Mutating a nanobody against Anaerotignum tail protein X

The target was tail protein X from Anaerotignum, possibly a single domain of it.

Target sequence: MKVEILGYEDYITAEGDTFDILAFKYYTNEKLSSYIIQANLDYVDTLIFEQGISLSIPILNMTEVPESLPPWRKGETS

Starting nanobody (both chains numbered sequentially): QVQLQESGGGLVQAGGSLRLSCTVSGRISSTSTFGWFRQAAGKGREFVAAMRWITGRTYHTDSVKGRFTISKDSAKNTMYLQMNSLKPEDTAVYYCAHGDRRIGLLQPEKQENWGQGTQVTVSS

Predicted complex (target, then binder):
Amino acid sequence: MKVEILGYEDYITAEGDTFDILAFKYYTNEKLSSYIIQANLDYVDTLIFEQGISLSIPILNMTEVPESLPPWRKGETS
Amino acid sequence: QVQLQESGGGLVQAGGSLRLSCTVSGRISSTSTFGWFRQAAGKGREFVAAMRWITGRTYHTDSVKGRFTISKDSAKNTMYLQMNSLKPEDTAVYYCAHGDRRIGLLQPEKQENWGQGTQVTVSS
């Protein structure tokens, strides 16, 4: 899976937001919360947001990459 | 429902330019996002560019950034893709697409409506 960050959009938190909730909201995948965290490192230790915090939300493009082999085995599979 | 129709494809030499049009009919909402995707022979659809309709914010994949420009004419309900400095690698069927919600992940699977596609062929 290759991920491209296309840009950012501002979001103002609601009371009770978490990085995981926001990843689900914007990406339908809470496992992508690390992209939001990396764009908002001032808040890396915030577990639950209060209302009114400004965050930058990465806009993503994700592409499947061909299954790759370890470097020492390239060219041996079909 | 939103209906989409592409036009403007064709054959062009490498280094040339084309402008694609996507005419939109139906209901456009404040959360509508329109995009261009392309599909080369034997491959899946890939993201090219997108626009948040109301705000005009645009996004482009790195391989076309600086060469392709997405734009709109709201009076004509038409979205455009201006393609400059075309390369043979840009050869594909180009589709316009629409999603009616604000999303942060611009994948083919997130699009709700598609046009029929227009062929762009770039000769070397």

All structures and binding outcomes here were computed by a model, and none was measured.

The first candidate, Arg57Lys/Ile103Arg/Gly104Ser, was much less likely to bind than the starting design, by the model. Arg57 in CDR2 had hydrogen-bonded to the backbone of target Tyr8. In CDR3, Ile103 had only grazed the target, while Gly104 had made backbone-to-backbone hydrogen bonds with target Tyr26 and Leu60. Serine may have crowded that close approach, but the mutant had no reliable pose and the three mutations could not be separated.

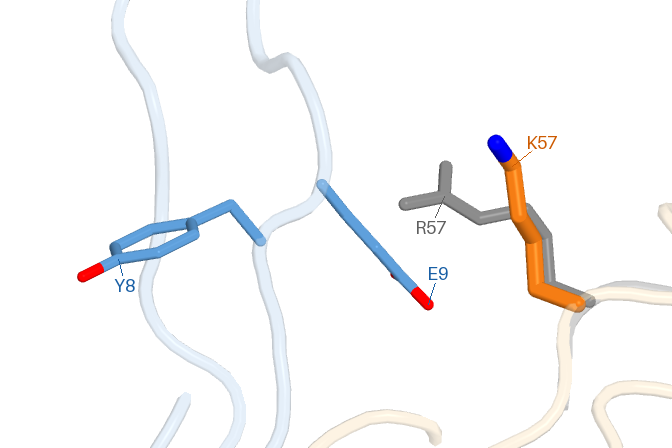
Arg57Lys near target Tyr8 and Glu9, with the variant laid onto the earlier pose, the old side chain gray, the new one orange and target residues blue. Here and below, any dashes link polar atoms that lie close in one sampled model; the text goes by what most predictions agree on, which may be fewer bonds.

Arg52Lys/Arg102Glu/Leu105Gly lowered the modelled chance of binding. Arg52 in CDR2 had formed a salt bridge with target Glu9, Arg102 in CDR3 had lain at the edge of that same glutamate, and Leu105 had packed against target Tyr27, Leu60 and Met62. The model could not place this candidate with confidence. Putting an acid near Glu9 and removing a hydrophobic side chain were both plausible costs.

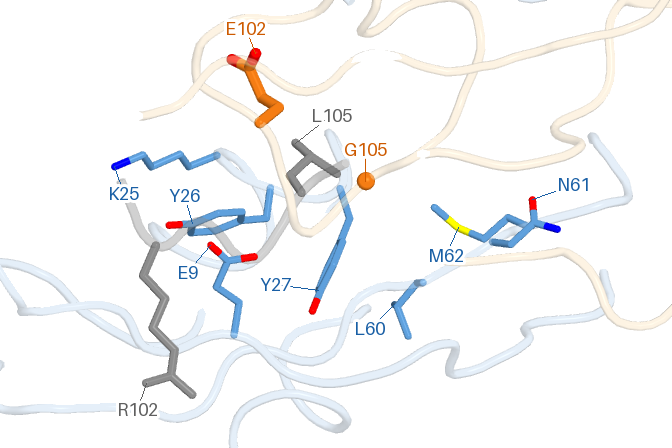
Leu105Gly and Arg102Glu, shown with target Glu9, Tyr26, Tyr27, Leu60 and Met62.

With Tyr59Met/Gly104Asn, the model again found binding less likely. The binder's Tyr59, in CDR2, had rested on target Leu6, Gly7, Glu9 and Ile59 and hydrogen-bonded to Glu9. Methionine has neither the flat ring nor the hydroxyl, and asparagine added bulk where Gly104 had met the target's backbone. Either could have mattered, and no dependable pose emerged.

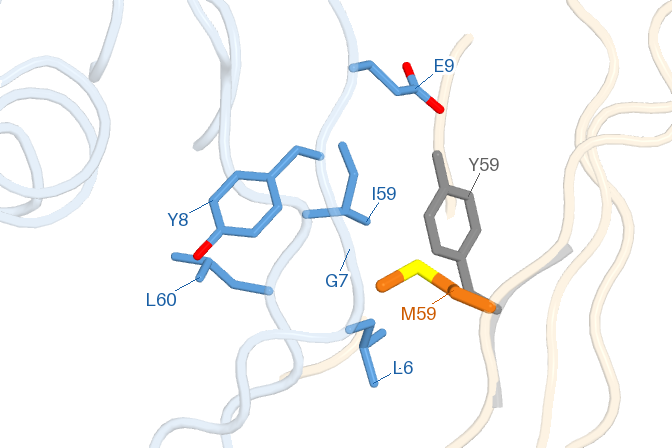
Tyr59Met laid onto the earlier pose, beside target Leu6, Gly7, Glu9 and Ile59.

Gln107Val made the nanobody much more likely to bind, by the model, and became the running best. This CDR3 glutamine had packed against target Met62 and hydrogen-bonded to its backbone. Valine kept only the packing. That suggested a nonpolar neighbour for the methionine was worth more than the hydrogen bond, which a flexible glutamine can also make with water.

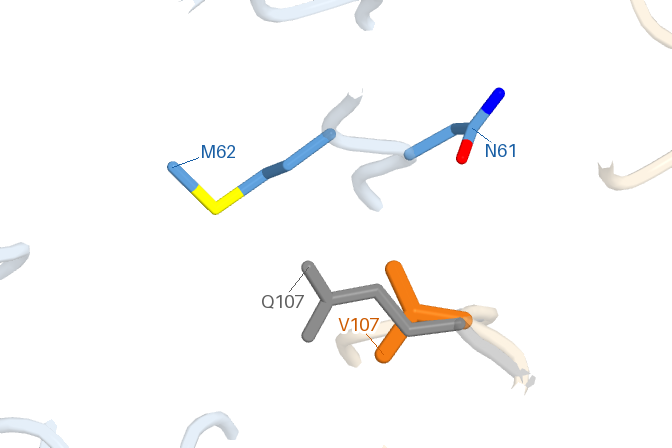
Gln107Val next to target Asn61 and Met62.

Leu105Ile, added to that design, left it far less likely to bind in the prediction. Isoleucine touched the same target residues as leucine, Tyr27, Leu60 and Met62, so the contacts did not explain the drop. Shape may have been responsible, since isoleucine branches right beside the backbone and fills space differently.

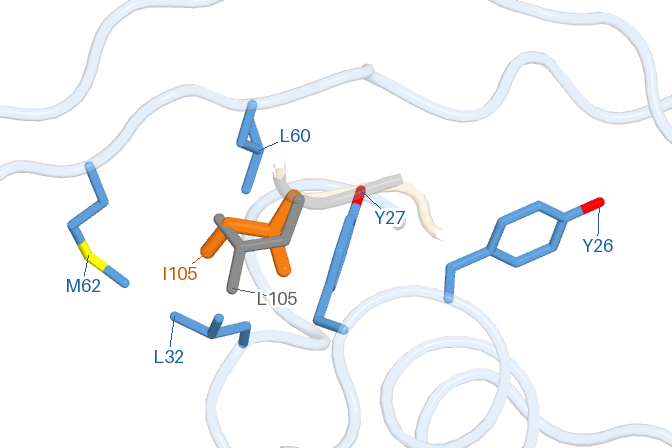
Leu105Ile among target Tyr26, Tyr27, Leu32, Leu60 and Met62.

Val107Met/Gln111Phe was more likely to bind, by the model, and took over as the running best. Methionine packed on target Met62 as valine had, while position 111 in CDR3 had no lasting target contact before or after. The binder's Lys110 also gained a hydrogen bond to the backbone of target Tyr27. A longer nonpolar side chain at 107 may have fitted better, though neither mutation was tested alone.

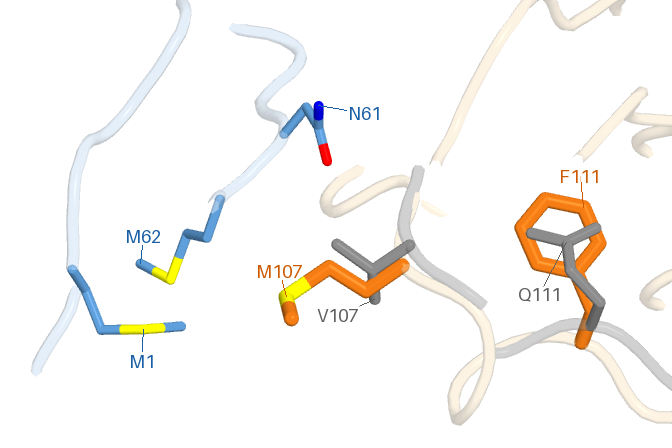
Val107Met and Gln111Phe, with target Met1, Asn61 and Met62.

The model rated Arg102Leu much less likely to bind. In the running best, Arg102 had formed a salt bridge with target Glu9 and packed on Tyr26. Leucine instead lay against target Tyr26, Tyr27 and Ile57 and took up backbone hydrogen bonds with Tyr26 and Leu60, the usual partners of Gly104. The pose shifted. Binder Thr31, Thr55 and Arg101 found new contacts, but framework Phe47 left target Leu6 and Asn61, and Tyr59 left Gly7. The hydrophobic residue seemed to have drawn CDR3 into a different, poorer alignment.

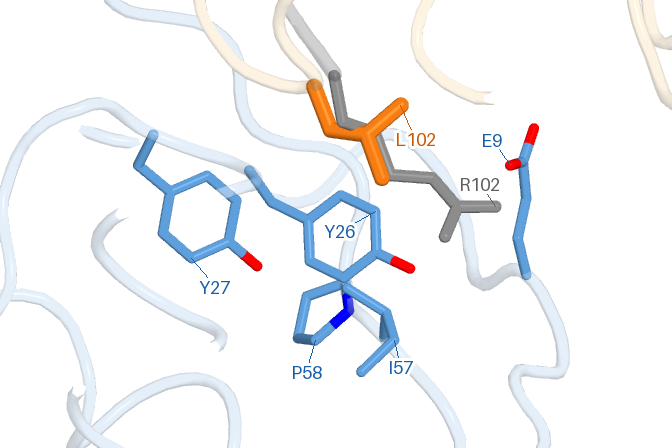
Arg102Leu with the old binder laid onto the new pose, near target Glu9, Tyr26, Tyr27 and Ile57.

For Leu106Pro/Met107Leu, the predicted likelihood of binding fell steeply. Leu106 in CDR3 had packed on target Leu6 and Ile59 and hydrogen-bonded backbone to backbone with Leu60, and Met107 had touched target Met62. Proline lacks the amide hydrogen used in such pairing and restricts the chain, so it was the likelier cause. There was no trustworthy pose to check, however, and Met107Leu was not isolated.

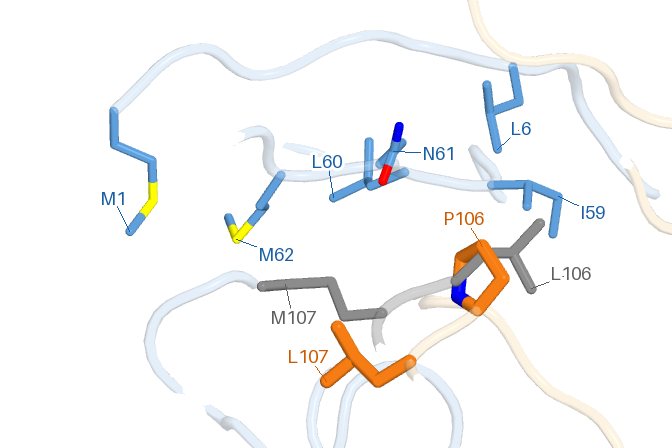
Leu106Pro and Met107Leu beside target Leu6, Ile59, Leu60 and Met62.

Tyr59Trp/Gly104Asn/Leu106Ile was also much less likely to bind, by the model. Tryptophan still covered target Leu6, Glu9 and Ile59, but lost the Gly7 contact and the hydrogen bond to Glu9. Asn104 pressed against target Tyr26, Tyr27 and Ile59, keeping the backbone bond to Leu60 but not the one to Tyr26. Ile106 also kept its backbone bond, but packed on target Ile59 and Leu60 instead of Leu6 and Ile59, and Leu105 lost touch with target Asn61. The new packing apparently did not make up for what was disturbed.

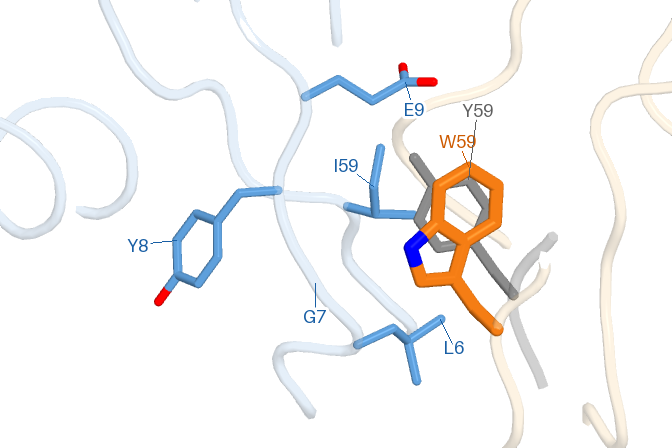
Tyr59Trp against target Leu6, Gly7, Glu9 and Ile59.

Binding became far less likely in the model with Gly104Ala/Leu105Gly. Ala104 touched target Tyr26 and Tyr27 and kept the backbone bond to Leu60, while the bond to Tyr26 passed to Gly105. Leucine's packing against target Tyr27, Leu60, Asn61 and Met62 disappeared, and other contacts were reshuffled across the interface. Backbone pairing with Tyr26 and Leu60 was evidently not enough, perhaps because that hydrophobic patch was left uncovered.

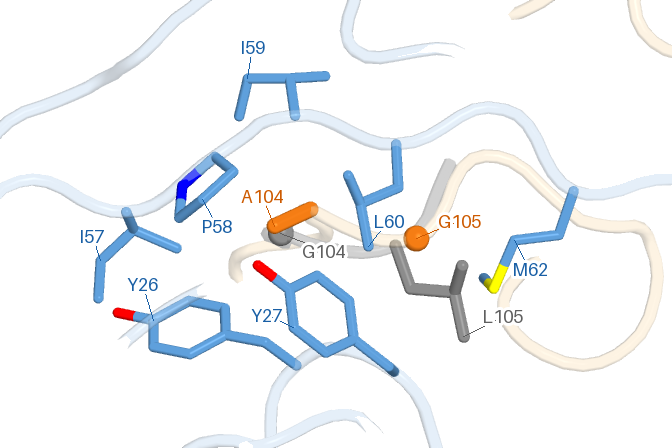
Gly104Ala and Leu105Gly, with target Tyr26, Tyr27, Leu60 and Met62.

Leu105Thr on its own was much less likely to bind, according to the model. Threonine still reached target Tyr27, Leu60 and Met62 but no longer Asn61, and Lys110 lost its bond to the Tyr27 backbone. Threonine is smaller and more polar than leucine, and it branches at the same point as isoleucine. Together, the two results suggested that this patch needed leucine's particular shape.

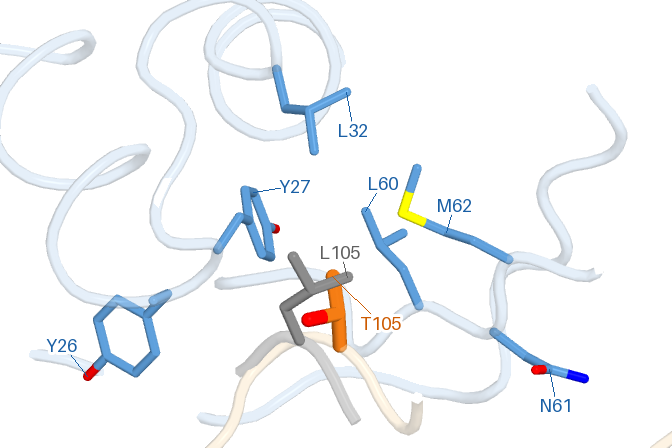
Leu105Thr facing target Tyr27, Leu60, Asn61 and Met62.

Arg52His/Gly104Asp sharply reduced the modelled likelihood of binding. Histidine hardly reached target Glu9, so the salt bridge from position 52 was gone. Asp104 packed against target Tyr26, Tyr27 and Ile59, lost the backbone bond to Tyr26 and brought its own negative charge close to Glu9. Tyr59, Leu105 and Leu106 of the binder also lost some packing. Both mutations probably made the surroundings of Glu9 less favorable.

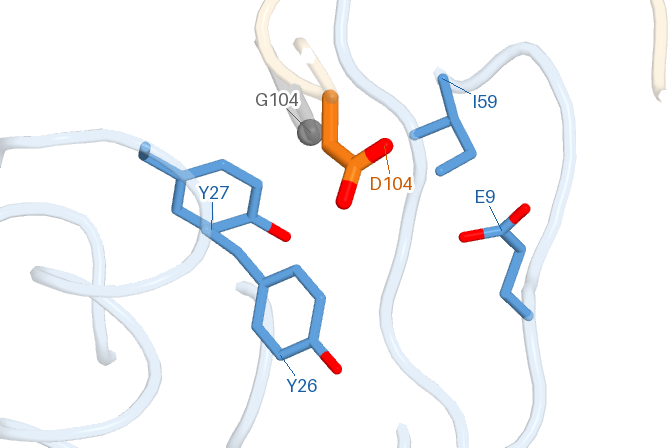
Gly104Asp near target Glu9, Tyr26, Tyr27 and Ile59.

The single mutation Arg52Leu gave a candidate much less likely to bind, by the model. Leucine still packed against target Glu9 but could not pair with its charge. Arg102 lost its salt bridge to Glu9 too, and framework Thr61 and Asp62 lost their hydrogen bonds to target Glu4. This was the clearest sign that position 52 needed arginine's combination of reach and charge.

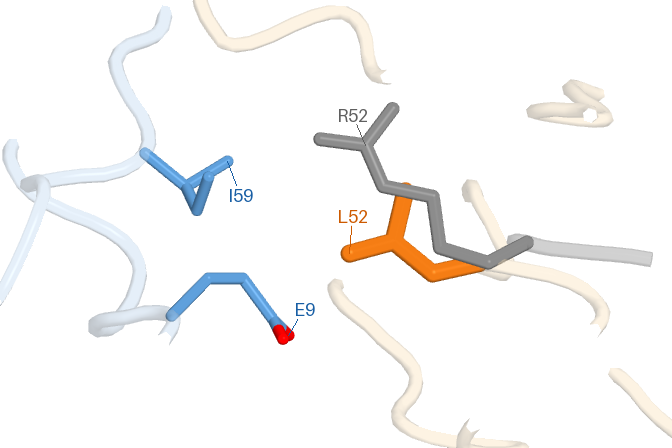
Arg52Leu beside target Glu9 and Ile59.

Ile54Gly/Arg102Asn/Lys110Asn was predicted to be more likely to bind and became the running best. Position 54 in CDR2 made no steady target contact either way. Asn102 kept the packing on target Tyr26 without the Glu9 salt bridge, and Asn110 only brushed target Tyr27 and Thr28, to which lysine had hydrogen-bonded. Arg101 in CDR3 gained a hydrogen bond to Thr28, while binder Thr61 lost its bond to target Glu4 and Leu106 its contact with Leu6.

The contacts did not readily explain this gain, and no one mutation could be credited. The salt bridge from 102 was dispensable here, so the earlier trouble with Arg102Leu probably owed more to the shifted pose.

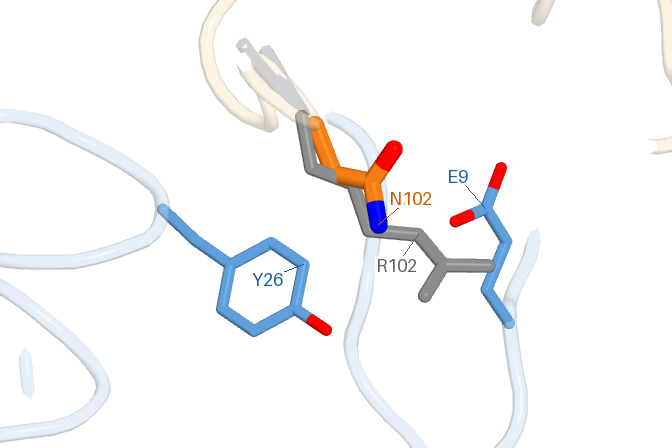
Arg102Asn with target Glu9 and Tyr26.

By the model, Arg101Leu/Asn102Ser was less likely to bind. Arg101 had hydrogen-bonded to target Thr28 and to the backbone of Lys25, whereas leucine made no lasting contact. Serine only grazed target Lys25 and Tyr26, where asparagine had packed on Tyr26. Thr61 and Leu106 of the binder regained their contacts with target Glu4 and Leu6, but that apparently did not offset the looser hold on the target's helix.

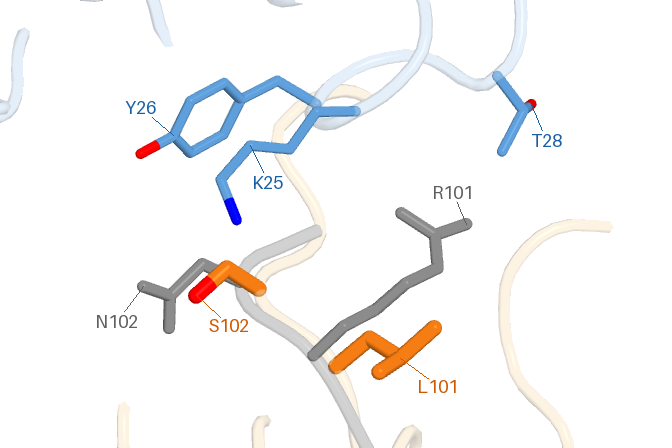
Arg101Leu and Asn102Ser next to target Lys25, Tyr26 and Thr28.

Tyr59Gln made binding less likely in the model. Glutamine kept the contacts with target Leu6 and Ile59 but lost Gly7 and Glu9, including the hydrogen bond. Arg52 also stopped packing on Glu9, although Met107 picked up target Met1. As with the methionine and tryptophan candidates, the result fitted a site that needed both a ring to lie across the strand and a hydroxyl for Glu9.

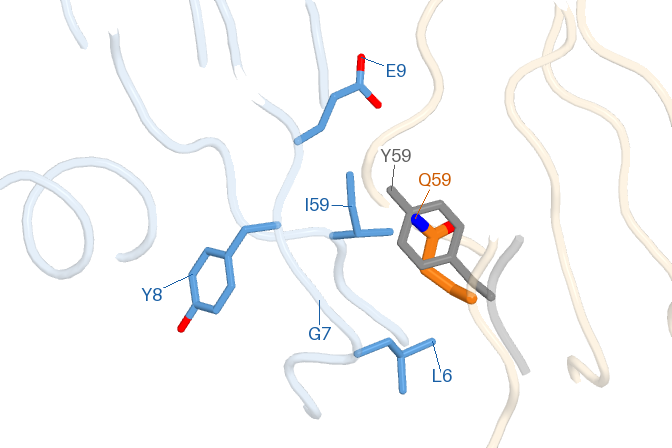
Tyr59Gln over target Leu6, Gly7, Glu9 and Ile59.

Leu106Ser was far less likely to bind, by the model. Leucine had packed on target Ile59 while its backbone paired with Leu60, and the serine candidate could not be placed reliably. Serine can make the same backbone bond, so the loss probably came from removing the hydrophobic side chain that supported the pairing.

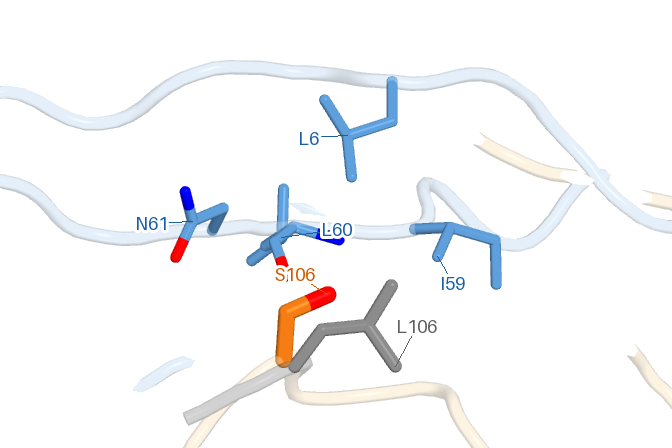
Leu106Ser laid onto the earlier pose, with target Leu6, Ile59, Leu60 and Asn61.

The best design overall carried Ile54Gly/Arg102Asn/Gln107Met/Lys110Asn/Gln111Phe. It had a confidently predicted interface and was much more likely to bind than the starting nanobody, by the model.

Final sequence: QVQLQESGGGLVQAGGSLRLSCTVSGRISSTSTFGWFRQAAGKGREFVAAMRWGTGRTYHTDSVKGRFTISKDSAKNTMYLQMNSLKPEDTAVYYCAHGDRNIGLLMPENFENWGQGTQVTVSS

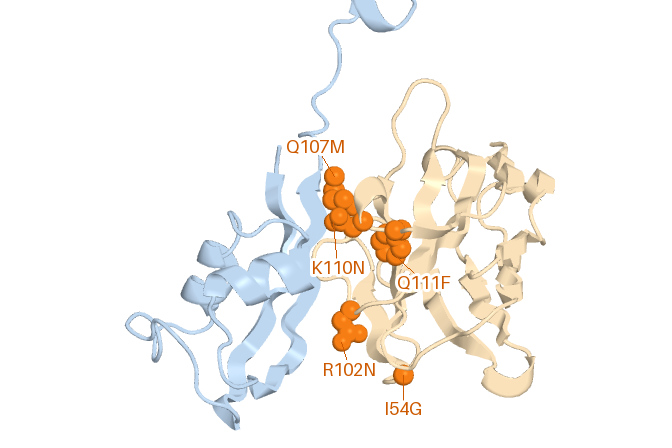
The final complex, with the target pale blue, the binder pale orange and side chains that differ from the start as orange spheres.

The predictions favored a binder whose CDR3 paired backbone to backbone with target Tyr26 and Leu60. That meant glycine at 104, leucine at 105 against target Tyr27, Leu60, Asn61 and Met62, and leucine at 106 against target Ile59. A nonpolar side chain at 107, valine or methionine, suited target Met62. Around target Glu9 they favored Arg52 for the salt bridge and Tyr59 for its ring and hydroxyl. In the best design, Arg101 and Asn102 also held the target's helix at Lys25 and Tyr26 and the adjacent Thr28, Arg57 bonded to the Tyr8 backbone, and Phe47 packed on Leu6 and Asn61.

The predictions argued against beta-branched or small residues at 105, serine at 106, leucine at 102, and replacing Arg52 or Tyr59. Any side chain at 104, proline at 106 and new acids near target Glu9 also looked unfavorable, although those were only tried alongside other mutations.